Mutating a minibinder against a DoxX family protein

The target is a DoxX family protein from Corynebacterium.

Target sequence: MTPDARGLSTIFGVAGVLHFLRPAVFDSIVPGWVPVSARCATYVSGAAELGLAYALRKPHTRSIAGYVAAAFLVAVFPANVEMMRQWVPQSRRKAVVSVMRLPLQIPLIYGAWRVGKRNVA

Starting binder sequence: PPSFEERLQAVLEEEPGFTPEQEEIRQMARRMMMMTLMMFNRIHRGELADRVEAGEITEEEAEELEERTIQAMLRFARFMMRVVRRILQQ

A model of the two together, with the target as the first chain:
Amino acid sequence: MTPDARGLSTIFGVAGVLHFLRPAVFDSIVPGWVPVSARCATYVSGAAELGLAYALRKPHTRSIAGYVAAAFLVAVFPANVEMMRQWVPQSRRKAVVSVMRLPLQIPLIYGAWRVGKRNVA
Amino acid sequence: PPSFEERLQAVLEEEPGFTPEQEEIRQMARRMMMMTLMMFNRIHRGELADRVEAGEITEEEAEELEERTIQAMLRFARFMMRVVRRILQQ
Repeated sequence: MTPDARGLSTIFGVAGVLHFLRPAVFDSIVPGWVPVSARCATYVSGAAELGLAYALRKPHTRSIAGYVAAAFLVAVFPANVEMMRQWVPQSRRKAVVSVMRLPLQIPLIYGAWRVGKRNVA
Repeated sequence: PPSFEERLQAVLEEEPGFTPEQEEIRQMARRMMMMTLMMFNRIHRGELADRVEAGEITEEEAEELEERTIQAMLRFARFMMRVVRRILQQ
């Protein structure tokens, strides 16, 4: 049970850290209807991802964290579509990253939901 | 018999010649694929084990479902690397 959540936690941890190491990348895909600056949205979402990474490693919060992670990933899916639309014409590197991001999101959402379901007390 | 990781690595190493820049991007794509699909496989195996313990499926059924899922993931990985190749060669 704990080993299977470890991979999901690591993915969220890496993504969360990247929000702080490369914030400009994430700033560019923050939708215009968000009422705060793009940088603020980037740092808040990065902190949320680090919090989920931590909560996934604790038995008492793992189920809730799994479900919240699945909801978070569903909620950000439109931003990932927008990233693909912006990035594909910019460079081959950005095209590969953005095109792969969308289909790989599906196993992540399913995995997070299963972690939530498997850990219900 | 080879592990899912070994089978996935074999699929991801099928390549024509690339420039050093293209190869760096291809390796990045390979790492993204490995990280995500390995995580998914671990979660799926855990789910199948839970269902066996609950008596919903037999151990043999769990192994068969796992293999079917692995085959689907290998097909997906192969397709994705073809897409990556097309992007890199445009």

All structures and outcomes here are computed, not measured, and real binding may differ.

We begin with M39K/E47G/V83A, using the starting binder as the reference. The binder's Met39 lies against the target's Gly7, Leu8, Ile11 and Leu108, its Glu47 hydrogen-bonds to target Tyr110 and pairs with Arg114, and its Val83 grazes target Val99. Once these mutations are made, the predicted interaction is undermined. No reliable pose emerges, but a charge in a greasy patch and the loss of a salt bridge are both plausible costs.

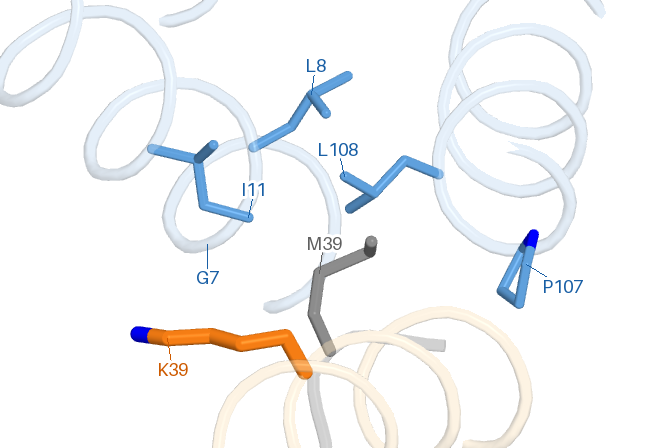
M39K, with the old side chain gray, the new one orange, and target Gly7, Leu8, Ile11, Pro107 and Leu108 blue. Only one of the repeated predictions is pictured each time, with dashes for its possible hydrogen bonds; the text goes by what most predictions agree on, which may be fewer bonds.

E24Q/V84W changes a glutamate paired with target Arg93 and a valine resting on target Val96 and Met100. This mutant is expected to bind far less avidly than the reference. Its placement is uncertain; tryptophan may be too large for the valine's space, and glutamine gives up the charge.

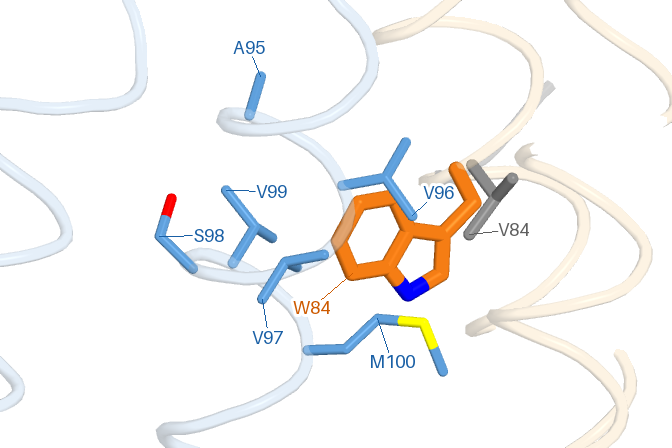
V84W, laid onto the reference pose, beside target Val96 and Met100.

In T36I/M80V, the threonine on helix 2 touches target Leu104, Pro107 and Leu108, and the methionine on helix 3 touches target Met100 and Pro103. The short version: likely no change in binding, so the reference stays. Both new side chains keep those partners. Binder Leu37 gains target Pro107, while binder Met39 and Phe76 lose some packing. Isoleucine, beta-branched like threonine, probably fits much the same space.

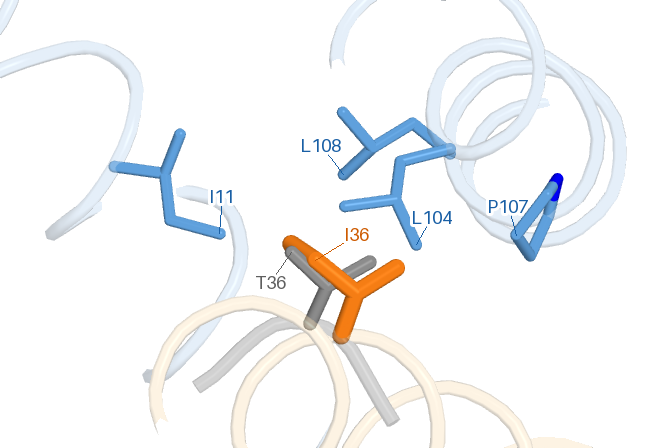
T36I with target Leu104, Pro107 and Leu108.

M35L/R42K alters a methionine against target Ile11 and an arginine just within reach of target Pro3 and Asp4. With these mutations, the modelled interaction is about preserved, and neither is kept. Leu35 has no steady partner, while Lys42 settles against target Asp4. Either these peripheral contacts matter little or the changes offset each other.

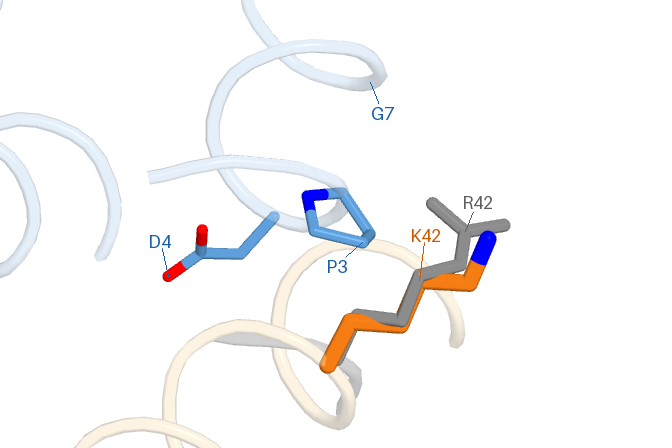
R42K near target Pro3, Asp4 and Gly7.

A29K/M33F/F40V replaces an alanine and a methionine that both meet target Met100, and a phenylalanine lying on target Pro107 and Tyr110. The mutant is predicted to bind far less avidly than the reference. There is no dependable pose to inspect. Added charge, added bulk and a missing ring could each spoil this hydrophobic seam.

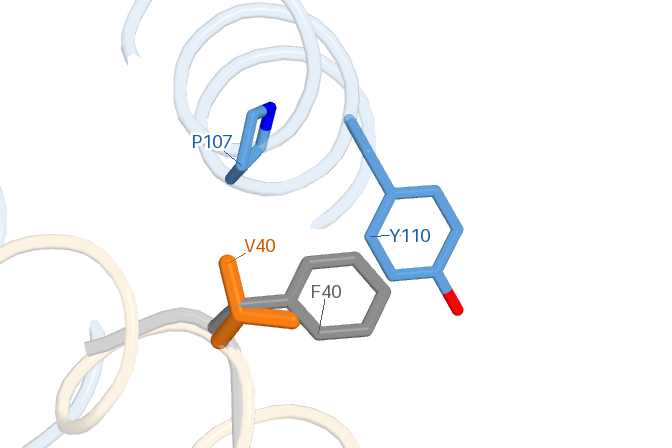
F40V opposite target Pro107 and Tyr110.

E24D/E47F shortens the acid paired with target Arg93 and replaces the one engaging target Tyr110 and Arg114. In short, binding is likely better, and this mutant becomes the reference. Asp24 keeps its salt bridge, whereas Phe47 gives up the polar contacts and only brushes target Arg118. Binder Met33 gains target Leu104, and binder Ile87 loses target Ala95. These contacts do not readily explain the gain.

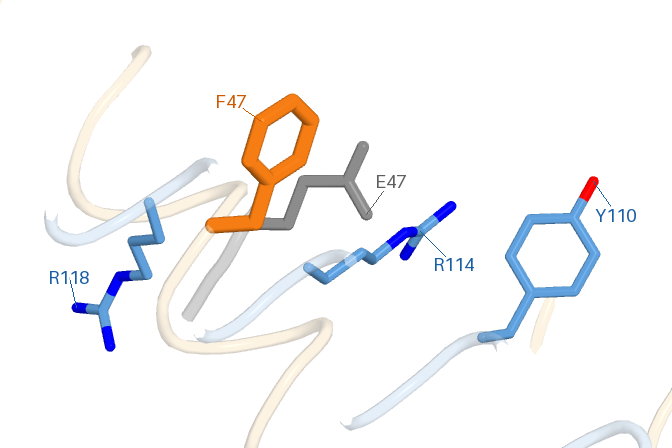
E47F with target Tyr110, Arg114 and Arg118.

F40Y/F47L/L88K changes the ring on target Pro107 and Tyr110, the ring near target Arg118, and a leucine that touches target Arg92 and Val96, with a backbone hydrogen bond to that arginine. Once they are made, the predicted interaction is badly undermined. The binder cannot be placed with confidence. A buried hydroxyl at 40 or a lysine beside target Arg92 could be responsible, as could losing the ring at 47.

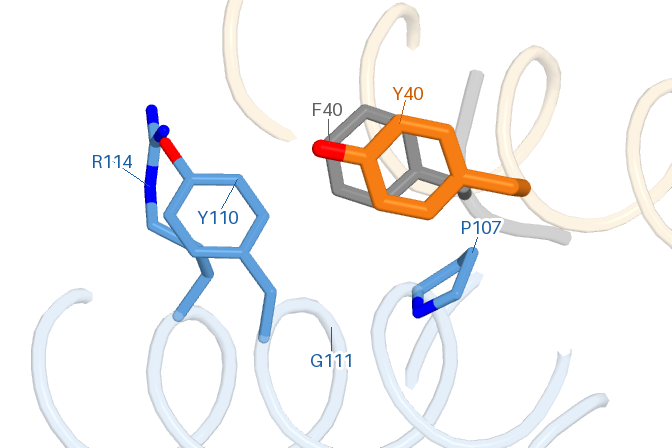
F40Y among target Pro107, Tyr110, Gly111 and Arg114.

In M28Y/T36L, the methionine contacts target Arg93, Val96 and Val97, and the threonine sits among target Leu104, Pro107 and Leu108. We expect this mutant to bind much less avidly than the reference. Tyr28 retains only target Val97, Leu36 loses target Pro107, and binder Met32 leaves target Met100. New hydrogen bonds, from binder Glu21 and His44 to target Arg93 and Tyr110 respectively, apparently cannot make up for the poorer packing.

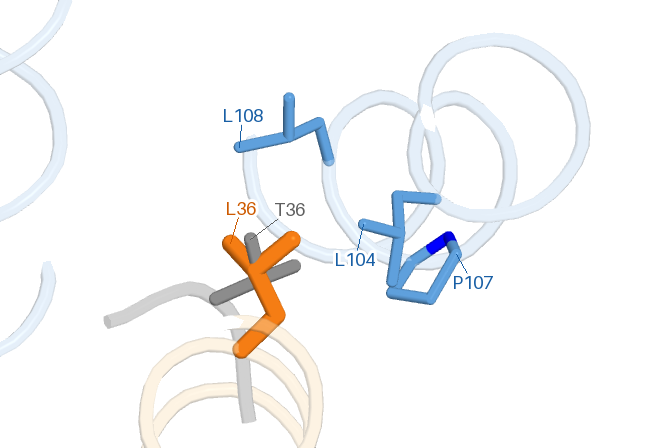
T36L with target Leu104, Pro107 and Leu108.

D24E/V83T lengthens the acid bridging to target Arg93 and puts a hydroxyl where valine skims target Val99. The short version: likely worse binding. Both contacts persist, while binder Ile87 regains target Ala95 and binder Leu88 loses its packing against target Arg92. Such small shifts offer no clear explanation.

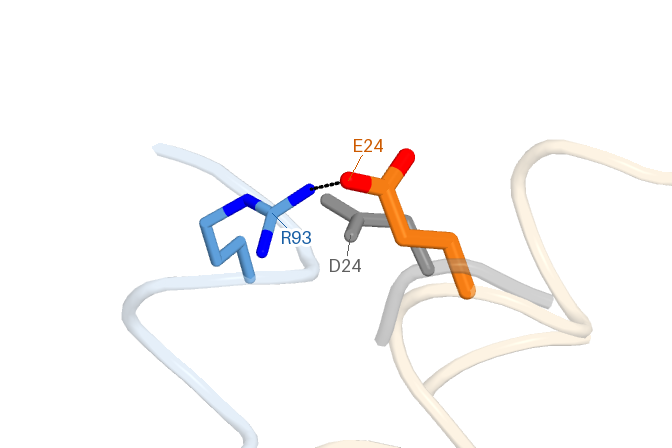
D24E facing target Arg93.

Q22Y/I25W/H44D replaces a glutamine grazing target Arg92, an isoleucine nestled among target Arg92, Arg93 and Val96, and a histidine with no regular partner. With these in place, the computed interaction is severely weakened. No trustworthy pose results. I suspect crowding by tryptophan at the most engaged of these positions, though the mutations cannot be separated.

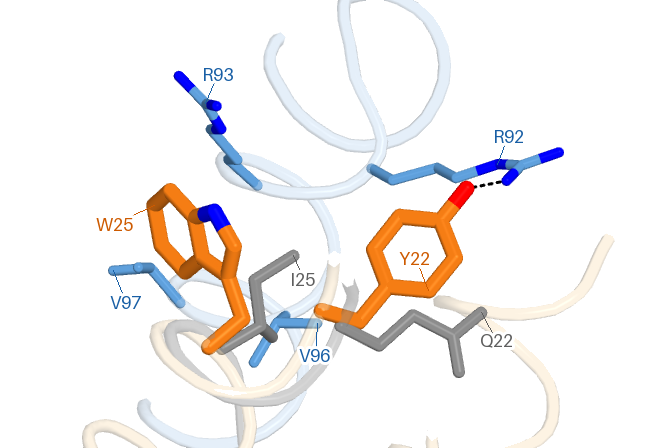
I25W and Q22Y beside target Arg92, Arg93, Val96 and Val97.

T36M/H44S changes that same unengaged histidine and the threonine against target Leu104, Pro107 and Leu108. This binder is predicted to hold the target far less avidly than the reference does. Its pose is unresolved. With isoleucine tolerated at 36, but leucine and methionine both appearing in poor mutants, the site may prefer a compact, beta-branched residue, although each came with another mutation.

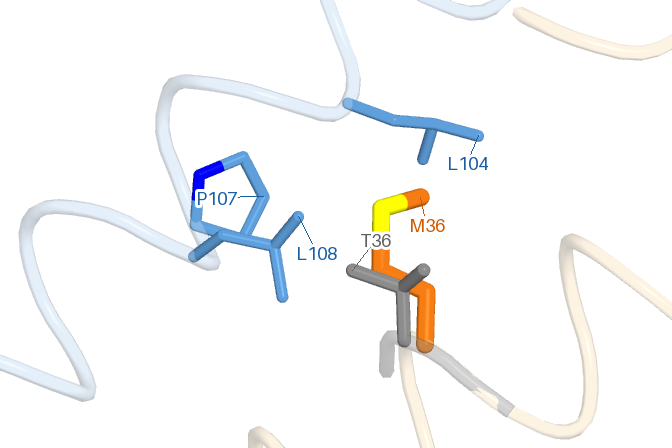
T36M, laid onto the reference pose, with target Leu104, Pro107 and Leu108.

In F40Q/G46E, the phenylalanine covers target Pro107 and Tyr110, and the glycine makes a backbone hydrogen bond to target Arg118. Put briefly, binding is likely worse. Gln40 loses target Tyr110, and binder Met39 loses target Leu108. Glu46 forms a salt bridge with target Arg118 but also approaches target Asp4, so repulsion and lost aromatic packing may outweigh the new pair.

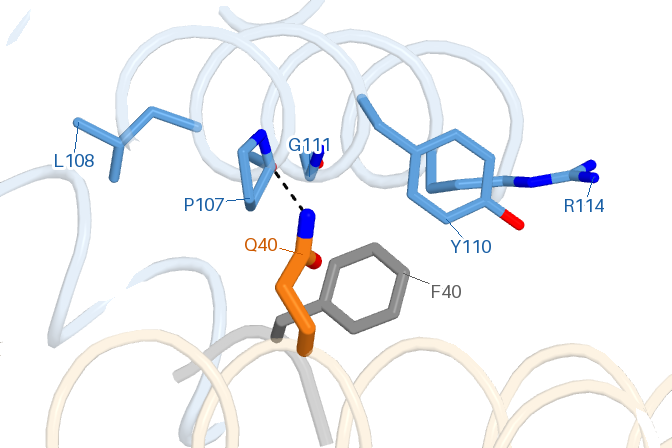
F40Q near target Pro107, Tyr110 and Arg114.

M33F/F47M exchanges a methionine on target Met100 and Leu104 and the phenylalanine at the edge of target Arg118. After this swap, the predicted interaction is greatly weakened. No convincing pose is found. Both mutants carrying Phe33 fare very poorly, hinting that a rigid ring fits badly there, though neither isolates it.

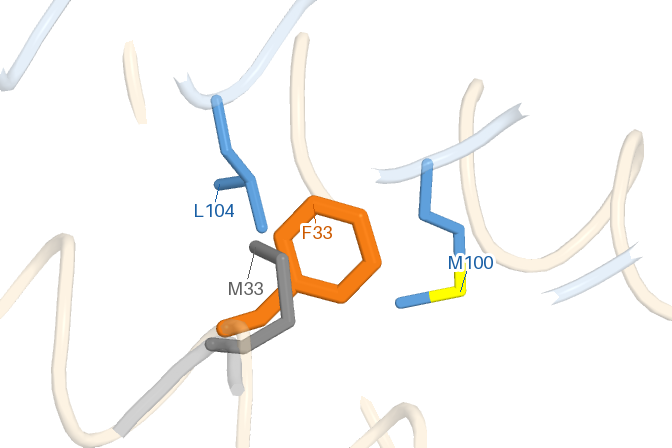
M33F against target Met100 and Leu104.

Q22E/D50E alters the glutamine that brushes target Arg92 and an aspartate already paired with target Arg118. The mutant is expected to bind more avidly than the reference, and takes its place. Glu22 makes a new salt bridge to target Arg92, and Glu50 maintains the one to target Arg118. Binder Leu37 and Ile87 pick up target Pro107 and Ala95 respectively, though binder Gln90 loses its backbone hydrogen bond to target Arg92. Better charge matching is a reasonable explanation.

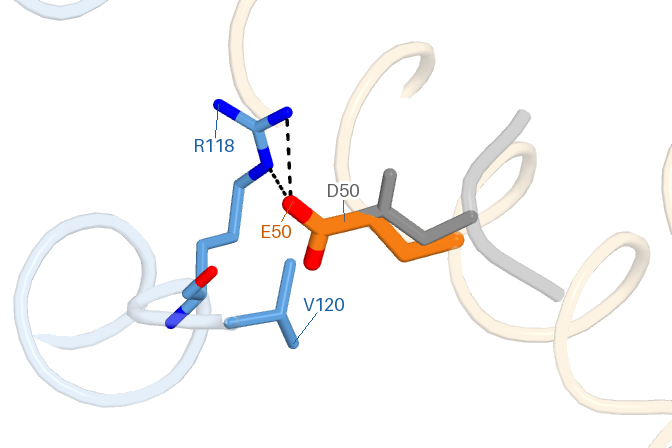
D50E with target Arg118 and Val120.

M28N/H44D/Q89D replaces the methionine on target Arg93, Val96 and Val97, a histidine now skimming target Arg114, and a glutamine skimming target Arg92. The short version: likely no change in binding, and the reference stands. Asp44 forms a salt bridge with target Arg114, Asn28 hardly reaches target Arg93, and Asp89 finds no lasting partner. Binder Met33 and Leu88 also lose packing, so the new bridge may be offsetting hydrophobic losses.

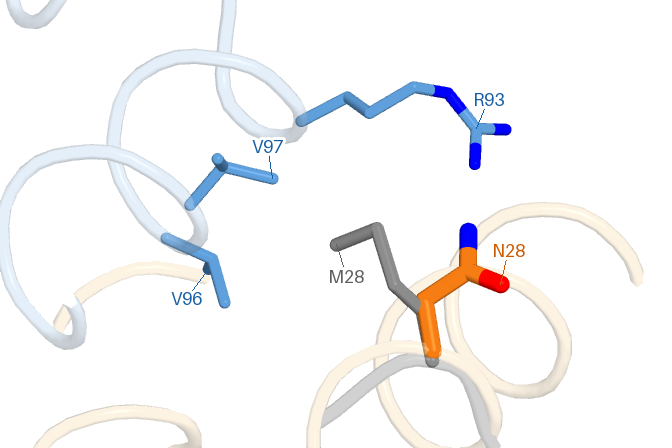
M28N beside target Arg93, Val96 and Val97.

D24E/F47E restores the starting glutamates, where aspartate pairs with target Arg93 and phenylalanine now leans on target Arg114. Once both are back, the modelled interaction is sharply undermined. Glu24 keeps its bridge and Glu47 recovers its bonds to target Tyr110 and Arg114, yet binder Met33, Leu37 and Met39 lose target Leu104, Pro107 and Leu8 respectively. Perhaps satisfying those polar contacts costs packing along the helix.

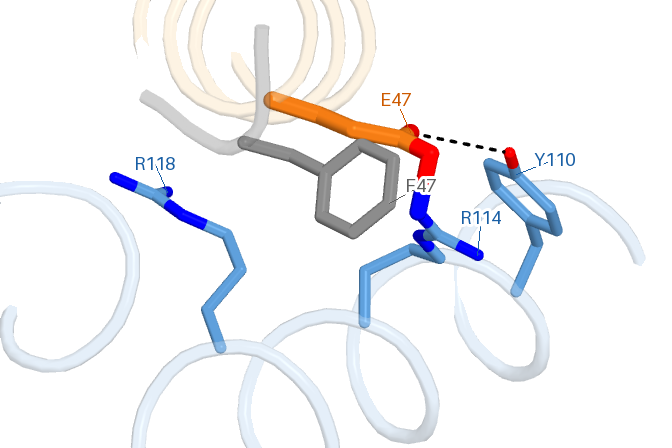
F47E with target Tyr110, Arg114 and Arg118.

In I43M/E50D, the isoleucine fits among target Asp4, Gly111, Arg114 and Val115, and the glutamate pairs with target Arg118. This mutant is predicted to bind far less avidly than the reference. Asp50 retains the bridge, but Met43 loses target Arg114 and Val115, and binder Leu37, Met39 and Ile87 shed contacts too. The branched isoleucine may seat the helix better, though the shorter acid could contribute.

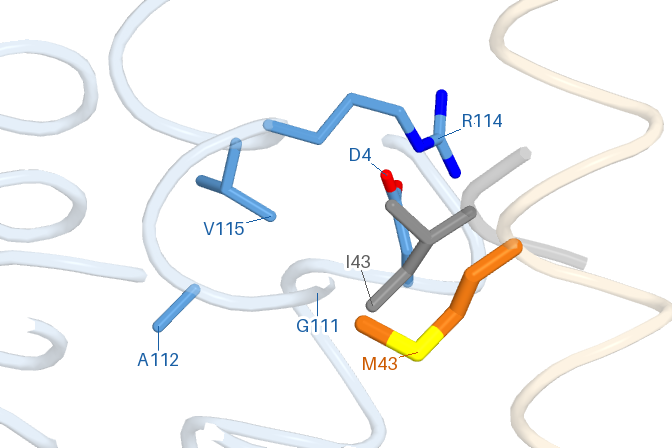
I43M among target Asp4, Gly111, Arg114 and Val115.

P16H/D24E/R42M changes a loop proline with no stable target contact, the aspartate paired with target Arg93, and an arginine grazing target Asp4. In short, binding is likely far better, and all three mutations are kept. Glu24 holds the same bridge, and neither His16 nor Met42 steadily touches the target. The packing shifts instead: binder Met35, Thr36 and Met39 gain target Leu104, Pro103 and Pro107 respectively, while binder Met28 and Met32 give up some contacts. Helix 2 seems to reseat, but the contacts do not reveal why. Since D24E also appears in poorer mutants, it cannot take the credit alone.

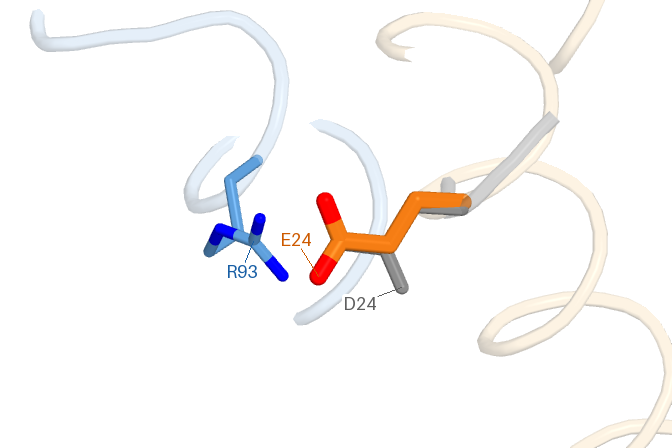
D24E facing target Arg93, with the old binder laid onto the new pose.

That mutant is the best design overall, with a confidently modelled interface and far better predicted binding than the start. Its net mutations are P16H/Q22E/R42M/E47F/D50E, position 24 having returned to glutamate.

Final binder sequence: PPSFEERLQAVLEEEHGFTPEEEEIRQMARRMMMMTLMMFNMIHRGFLAERVEAGEITEEEAEELEERTIQAMLRFARFMMRVVRRILQQ

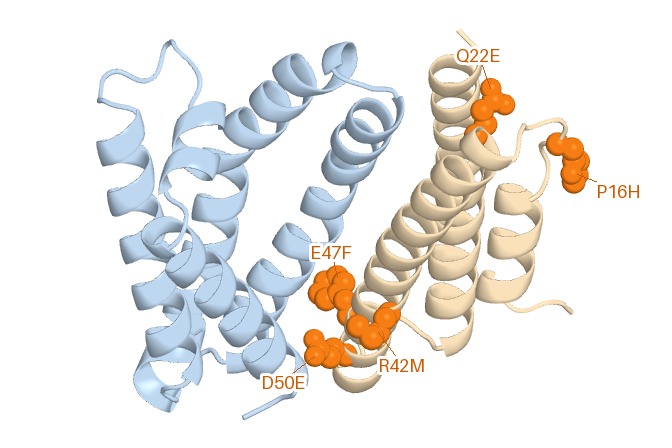
The final complex, with the target pale blue, the binder pale orange, and side chains that differ from the start as orange spheres.

For this target, the predictions favor a close-fitting hydrophobic strip with acids at both ends. Binder Ile25, Ala29, Met32 and Met33 on helix 2, with Phe76, Met80, Val84 and Ile87 on helix 3, cover the target from Ala95 to Pro103. Farther along, the binder does best with a beta-branched residue at 36, methionine at 39, phenylalanine at 40 and isoleucine at 43, all gathered around target Pro107. An aromatic residue seems to suit binder position 47, where phenylalanine ends up against target Tyr110, Trp113 and Lys117.

At one end, binder Glu21 and Glu22 pair with target Arg92, and an acid at binder position 24 pairs with target Arg93, its preferred length apparently depending on context. At the other, binder Glu50 bridges target Arg114 and Arg118.

The predictions disfavor large rings at binder positions 25, 33 and 84, lysine at 29, 39 and 88, leucine or methionine at 36, and the replacements tried for Phe40 and Ile43. These are inferences from combined mutations, but together they suggest that a salt bridge helps most when the hydrophobic packing is left intact.